Researcher: The target is a DUF222 domain-containing protein from Mycobacterium: MDGPAAGTDRREAEHFLLLLAQICKRTNLQIVSYQRAVDAAVAAGRHQQACELRELMGMTRQDREILADLIDRLQVSADVSVAEERDPAGCHEGSRVRLRP

The starting minibinder is: SIKFISDEEFQKIKDSESLEELLEKADNGEIVLTASQQEQMADGLVEMIRKDPRKARELLDKIAQSGKFEVGQRVIIKALQQ

Folding the sequences together gives this model.
């Protein structure tokens, strides 16, 4: 809110994007960790724990999808802002990360 | 081993401690929250955002900077969808 200049809004949007990307990357690690915990719980015969862990893993997968969609939408917005502000060489972020790999 | 807490224990902690302390305990591995408990925390965080957006933003930043806030990530995402 402070600094209504476009640069301030863009900087906050970039910070938010970095925050979301960091969280999104963490969800991938969480899914791996939950899968390992499910496997360990099953091997130990702790099927109630495995069930709850599978629920958490499913939620984390949903989180990842939501985050990826939000990041995509915000990346498009940020690319438009960067292009309007300066040049198409918006390689500041390295790969321009609007790709769909 | 996995240390899920009961809904009774979760509610006691939630009533007696701040959301920040609850998230710290989950991050430290002192407790593990079920999916239902995480949803309840997300509801609480959404209300905190409505009452004090600056404080909620500070909490979200702490959660995002932590490498261990698995539970807090669900709470953040749910609040952001509001």
């Amino acid at each position: 809110m402070d600094g209504p200049a476009a640069g301030t809004d863009r900087r906050e949007a970039e910070h938010f994007l970095l925050l979301l990307a960091q969280i999104c990357k963490r969800t991938n690690l969480q899914i791996v960790s939950y899968q390992r915990a499910v496997d360990a719980a099953v091997a130990a015969g702790r099927h109630q724990q495995a069930c709850e862990l599978r629920e958490l893993m499913g939620m984390t997968r949903q989180d990842r999808e939501i985050l990826a969609d939000l990041i995509d939408r915000l990346q498009v917005s940020a690319d438009v802002s960067v292009a309007e502000e300066r040049d198409p060489a918006g390689c500041h972020e390295g790969s321009r990360v609007r790709l769909r790999p | 081993s996995i240390k899920f807490i009961s809904d009774e224990e979760f509610q006691k902690i939630k009533d007696s401690e701040s959301l920040e302390e609850l998230l710290e305990k989950a991050d430290n591995g002192e407790i593990v929250l079920t999916a239902s408990q995480q949803e309840q925390m997300a509801d609480g965080l959404v209300e905190m955002i409505r009452k004090d957006p600056r404080k909620a933003r500070e909490l979200l930043d702490k959660i995002a900077q932590s490498g261990k806030f698995e539970v807090g990530q669900r709470v953040i995402i749910k609040a952001l969808q509001q």

Modeller: Every structure and every gain, loss or tie here is computed rather than measured.

Researcher: How do the binder mutations E70S, R74H and L80R affect the favourability of binding?

Modeller: It is predicted to go down. They remove a loop charge, shorten a basic side chain in helix 5 and replace a leucine in that helix with a charge. Neither design docks reliably, so contacts cannot explain the decline.

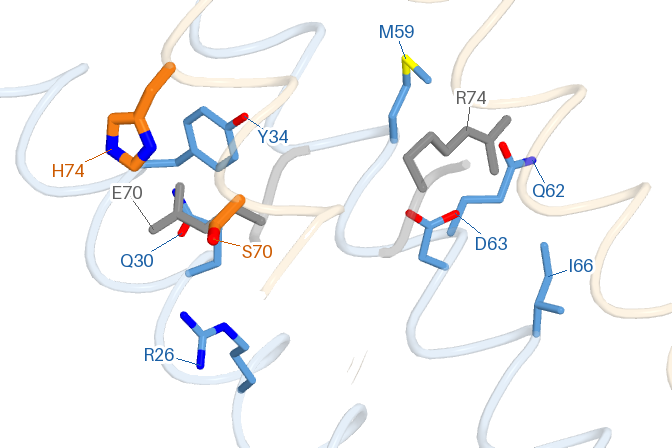
E70S and R74H, with old side chains gray, new ones orange and target residues, including Y34, M59 and D63, blue. The close-ups each come from a single predicted structure, whose polar contacts are dashed; the text follows the consensus of the predictions, so the two can differ.

Researcher: Could L33I, A64L and S66A strengthen the starting design's hold on the target?

Modeller: No, they are expected to weaken it. A loop leucine becomes its isomer, and helix 4 gains hydrophobic bulk and loses a hydroxyl. The binder's placement remains uncertain, as does the cause.

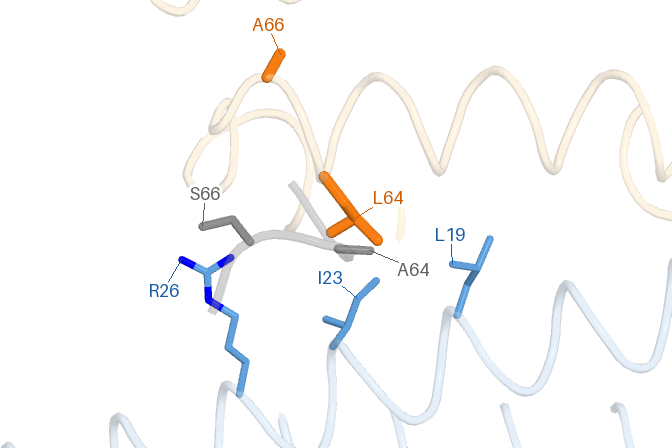
A64L and S66A with target L19, I23 and R26.

Researcher: Describe the change in predicted affinity from F4K.

Modeller: Predicted affinity falls, so the starting design stays. An aromatic loop residue becomes flexible and positively charged, but there is no dependable complex to show what that disturbs.

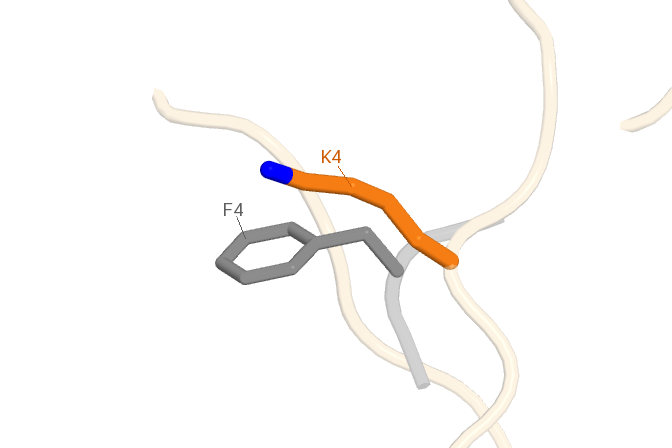
F4K, with the old binder overlaid on the new pose and no target residue near enough to draw.

Researcher: Is the K3N, M41L, F69K mutant an upgrade or a downgrade?

Modeller: A large predicted upgrade, and it becomes the best design so far. One loop loses a lysine, another trades phenylalanine for lysine, and helix 3 swaps methionine for leucine. The binder now settles into a credible position, yet none of the new residues consistently touches the target. They may act through the binder's own shape, and their contributions cannot be separated.

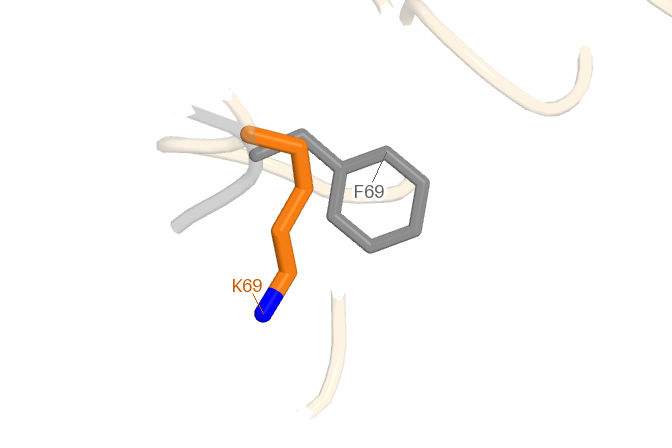
F69K, with no target residue close enough to show.

Researcher: On that background, are F4D, A64G and R74Q worth pursuing?

Modeller: No, predicted binding is far worse. In the best design so far, binder F4 rests against target E52, L53 and L56, while binder A64 only grazes target L19, Q22 and R26. Binder R74 lies against target M59, hydrogen-bonds to T60 and forms a salt bridge with D63. The mutant has no reliable placement, plausibly because it gives up both a hydrophobic contact and a charge pair.

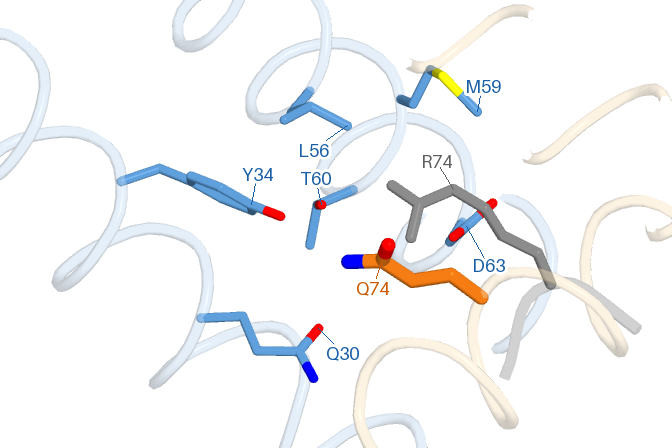
R74Q overlaid on the earlier pose, with target M59, T60 and D63.

Researcher: Do T34P, E70D and R74M make a better or a worse binder?

Modeller: A far worse one, by prediction. In the binder's loops, T34 touches target E52, and E70 meets target Q30 and Y34, hydrogen-bonding to the tyrosine. Proline restricts the backbone, aspartate shortens the reach, and methionine cannot form a salt bridge with target D63. Any of these could explain why the docking becomes uncertain.

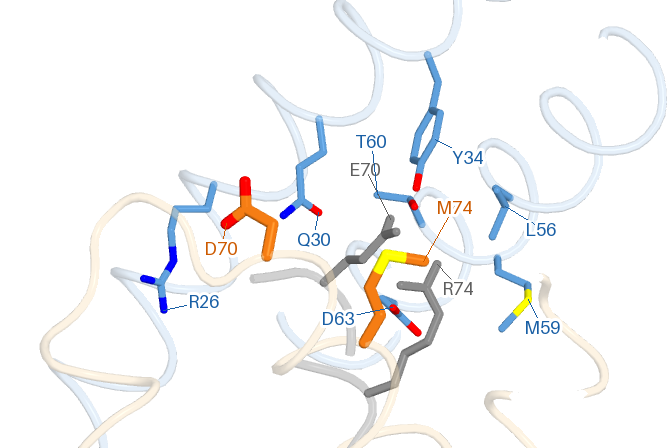
R74M and E70D overlaid on the earlier pose, with target Q30, Y34, M59 and D63.

Researcher: What happens to the favourability of binding with I2Q and A64V?

Modeller: It goes down in the model. Binder I2 contacts target Q49 and L53, with a backbone hydrogen bond to Q49, whereas glutamine makes no lasting contact. The binder shifts: its V64 meets target Q22 and I23, and its L60 reaches I23 too, but its S1 leaves target R46 and its F4 leaves target E52 and L53. The N-terminal losses seem to outweigh the new packing.

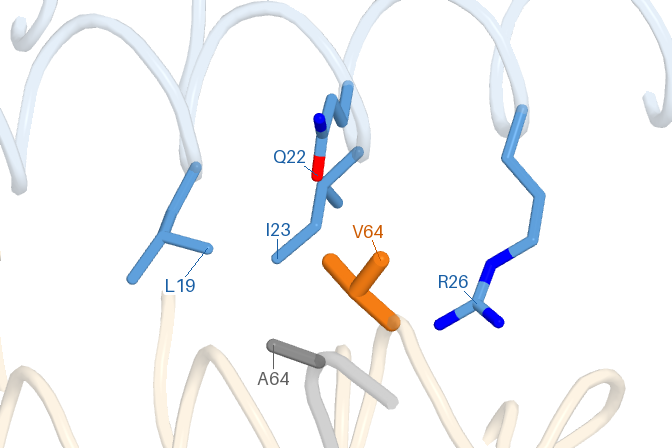
A64V with target L19, Q22, I23 and R26.

Researcher: Could I77T boost binding?

Modeller: No, it is expected to reduce binding sharply. Binder I77, in helix 5, nestles against target D63, I66 and L67, and with threonine no convincing complex emerges. Both side chains branch at the same carbon, but threonine is smaller and polar, which suggests this patch needs nonpolar bulk.

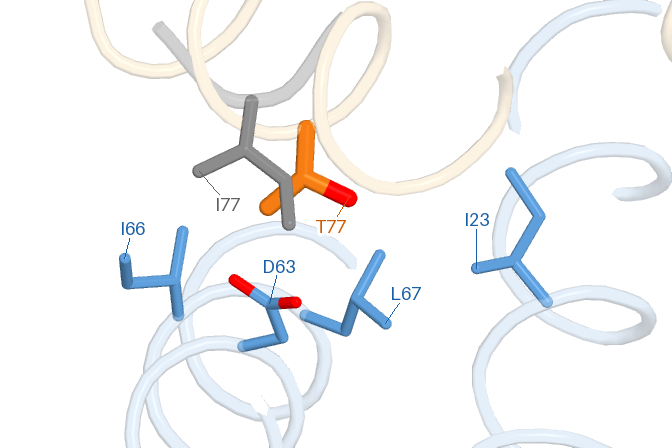
I77T with target I23, D63, I66 and L67.

Researcher: How does predicted affinity change with F4Y, A35T and E70Q?

Modeller: Predicted affinity falls steeply. Binder A35, in helix 3, sits against target E55 and L56 and makes a backbone hydrogen bond to E52, so threonine may crowd a close approach. Meanwhile binder F4 gains a hydroxyl near target leucines, and binder E70 loses its charge beside target Y34. The mutant's position is too uncertain to single out a cause.

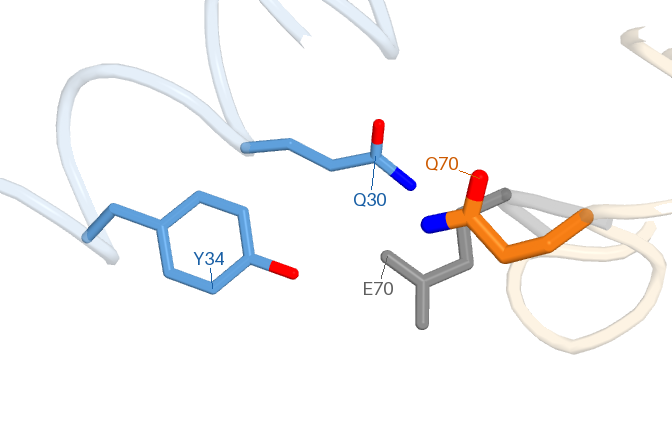
E70Q with target Q30 and Y34.

Researcher: Is the K68P, L80A mutant a step up or down?

Modeller: A predicted step up, and both mutations carry forward. Binder K68 has no stable contact, but proline in that loop lies against target L19 and I23, with a backbone hydrogen bond to R26. Binder A80 still touches target F16 and L70, as leucine does. Binder R57 gains a salt bridge with target E12, while binder S1 loses target R46 and binder R74 loses its hydrogen bond to target T60. Proline's rigid, nonpolar ring plausibly suits that patch, though the two mutations arrive together.

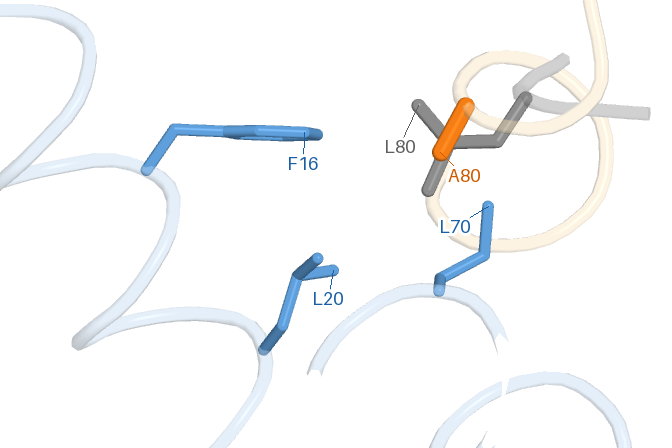
L80A with target F16, L20 and L70.

Researcher: Is the I2V, F4W, A35E mutant worth pursuing?

Modeller: No, it is modelled to bind far worse, with no settled position. Valine shortens binder I2 where it meets target L53, and tryptophan enlarges the ring beside target L53 and L56. Glutamate brings bulk and negative charge toward target E52 and E55. Poor fit and repulsion are both possible.

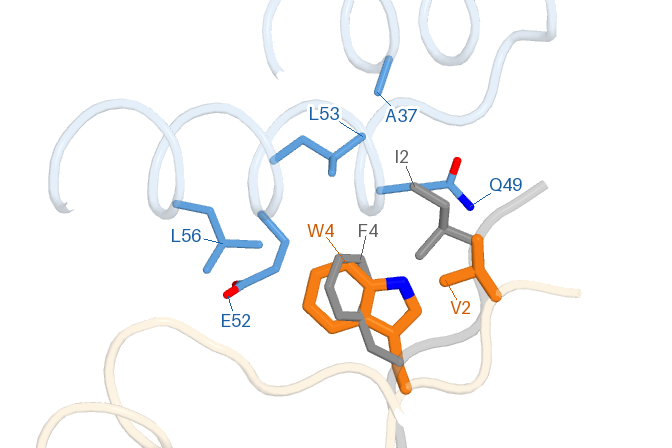
F4W and I2V overlaid on the earlier pose, with target Q49, E52, L53 and L56.

Researcher: Assess whether L23Y makes the binder better or worse.

Modeller: Better, by prediction, so it joins the best design so far. Neither leucine nor tyrosine at this helix 2 position keeps contact with the target, and binder Q73 loses a hydrogen bond to target Q30. The contacts do not explain the gain.

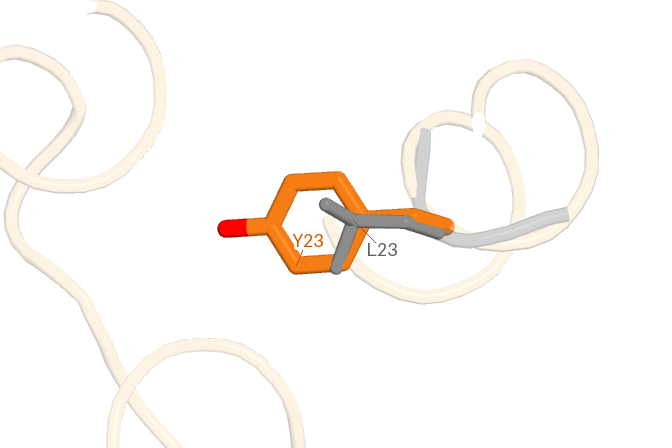
L23Y, with no target residue within drawing range.

Researcher: How does F4R affect the favourability of binding?

Modeller: Computed favourability drops greatly. Binder F4 covers target E52, L53 and L56, and with arginine the complex is no longer well defined. Although arginine could in principle pair with that glutamate, this lone mutation suggests that fitting a nonpolar ring against the leucines matters more.

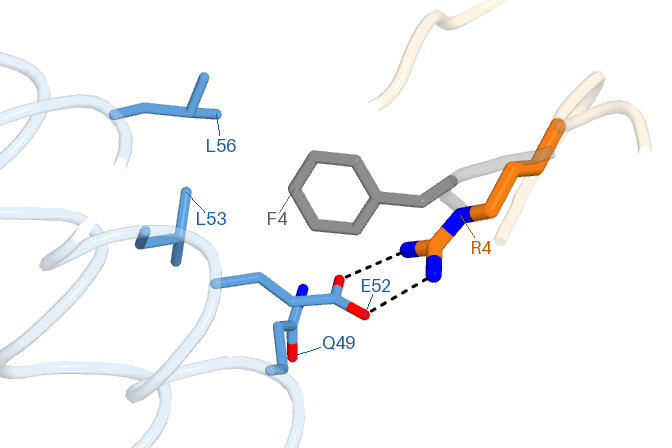
F4R with target Q49, E52, L53 and L56.

Researcher: Could I2A, A35D and Q73M tighten binding?

Modeller: No, binding is expected to be much weaker. Binder Q73, in helix 5, touches target I23 and hydrogen-bonds to D63, a bond methionine's side chain cannot donate. Alanine offers target L53 less surface than isoleucine, and aspartate puts an acid near target E52 and E55. Each may contribute, but the mutant cannot be placed reliably.

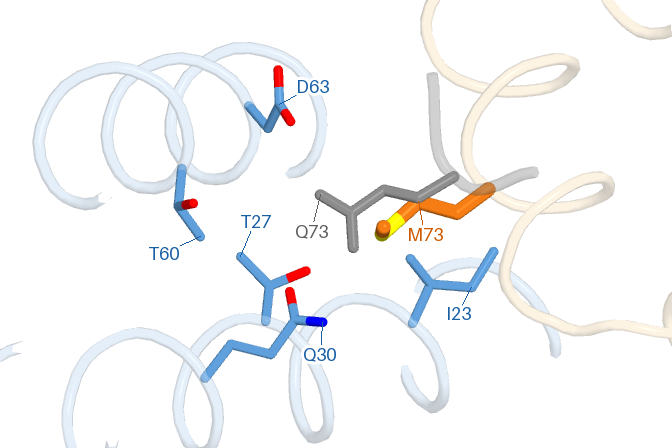
Q73M with target I23, Q30 and D63.

Researcher: Describe the effect of Q40E on predicted affinity.

Modeller: Predicted affinity holds about steady, and the glutamine stays. Neither residue at this helix 3 position engages the target consistently, which may be why the added charge matters little.

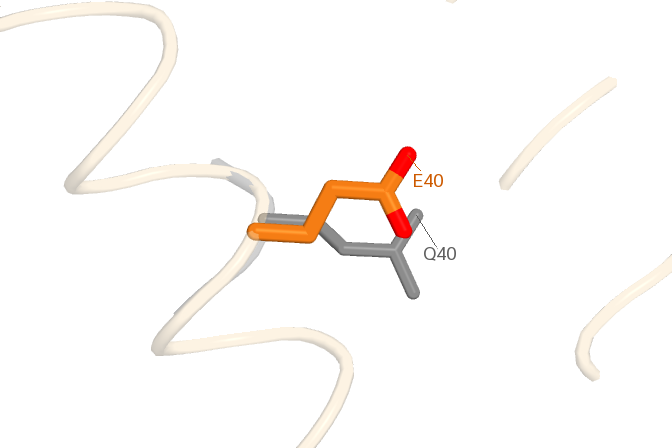
Q40E, with no target residue near enough to appear.

Researcher: Is P68Q an upgrade or a downgrade?

Modeller: A predicted downgrade. Glutamine loses proline's packing against target L19 and I23 and the backbone hydrogen bond to R26. Binder I76 also loses target L19, although binder E70 gains packing against target Y34. This single mutation supports the idea that the proline itself helps seat the loop.

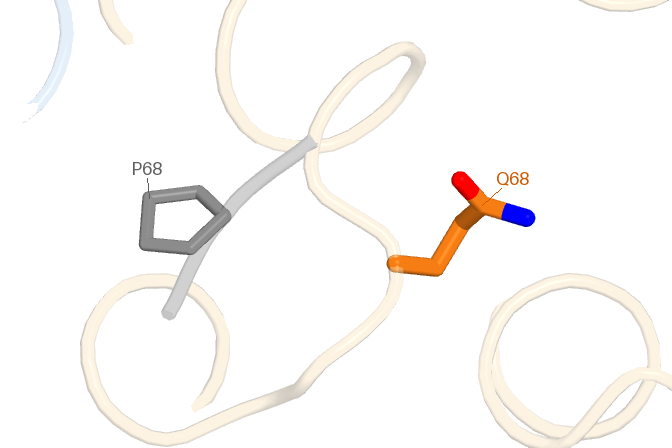
P68Q, with the old binder overlaid on the new pose and no target residue close enough to draw.

Researcher: Do I2S, F4M and T34D merit pursuing?

Modeller: No, computed binding is far poorer, and the docking becomes unreliable. Serine removes nonpolar surface beside target L53, methionine replaces the flat ring with a flexible chain, and aspartate sets a negative charge by target E52. Lost packing, repulsion or both could be responsible.

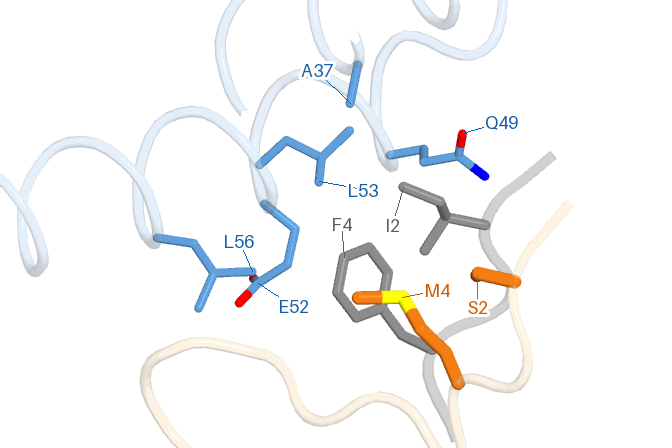
F4M and I2S overlaid on the earlier pose, with target Q49, E52, L53 and L56.

Researcher: Do I13L, A56G and A79V give a better or a worse binder?

Modeller: A better one in the prediction, and all three are kept. They reshape a side chain in helix 1, remove a methyl group in helix 4 and add bulk in helix 5. None has a persistent target contact before or after, so the gain is unexplained.

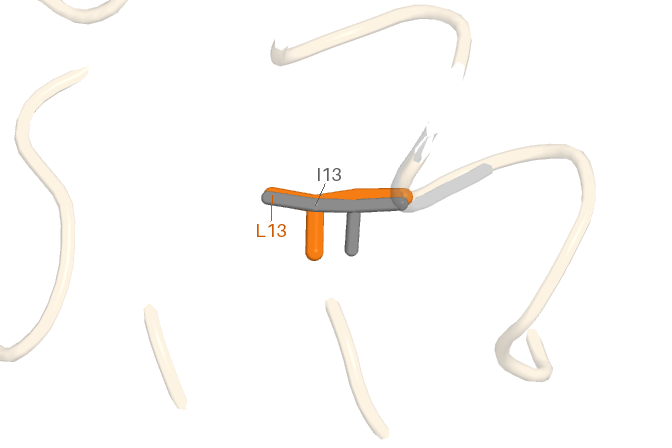
I13L, with no target residue near enough to show.

Researcher: Which design is best overall?

Modeller: The one carrying K3N, I13L, L23Y, M41L, A56G, K68P, F69K, A79V and L80A. It has a confidently modelled interface and is predicted to bind far better than the start: SINFISDEEFQKLKDSESLEELYEKADNGEIVLTASQQEQLADGLVEMIRKDPRKGRELLDKIAQSGPKEVGQRVIIKVAQQ

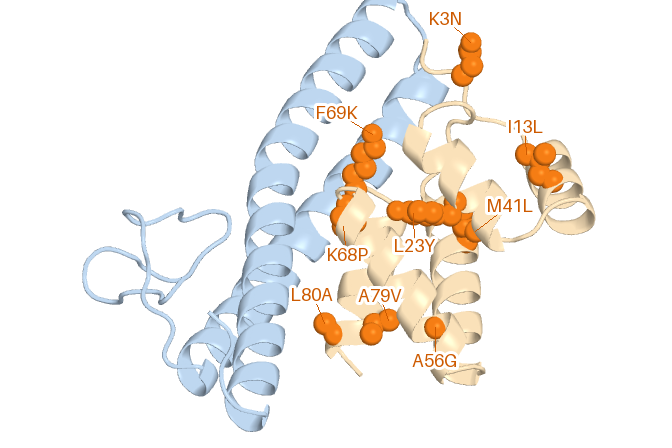
The final complex, with the target pale blue, the binder pale orange and side chains that differ from the start as orange spheres.

Researcher: What does this target want from a binder?

Modeller: The predictions favour nonpolar packing on its helices, bordered by polar partners. Around target Q49, E52, L53 and L56, they favour isoleucine at binder position 2, phenylalanine at 4, an uncharged threonine at 34 and a small alanine at 35. Across target F16, L19, I23, I66 and L67, they favour proline at binder position 68 and isoleucine at 77, accompanied by binder A64, I76, A80 and Q81.

The modelled polar links join binder Q73 and R74 to target D63, binder E70 to target Y34, and binder R57 to target E12. That points to donors and positive charges opposite those acids, and an acceptor opposite the tyrosine.

The evidence is firmest for binder F4, P68 and I77, each changed alone, while the rest depends on combined mutations or contacts only. The predictions argue against a charge at binder position 4, a small polar residue at 77 and glutamine at 68. More tentatively, they disfavour acids at 34 or 35, extra bulk at 35 and losing the charge at 74. They also favour some mutations with no steady target contact, so the binder's body deserves attention alongside its interface.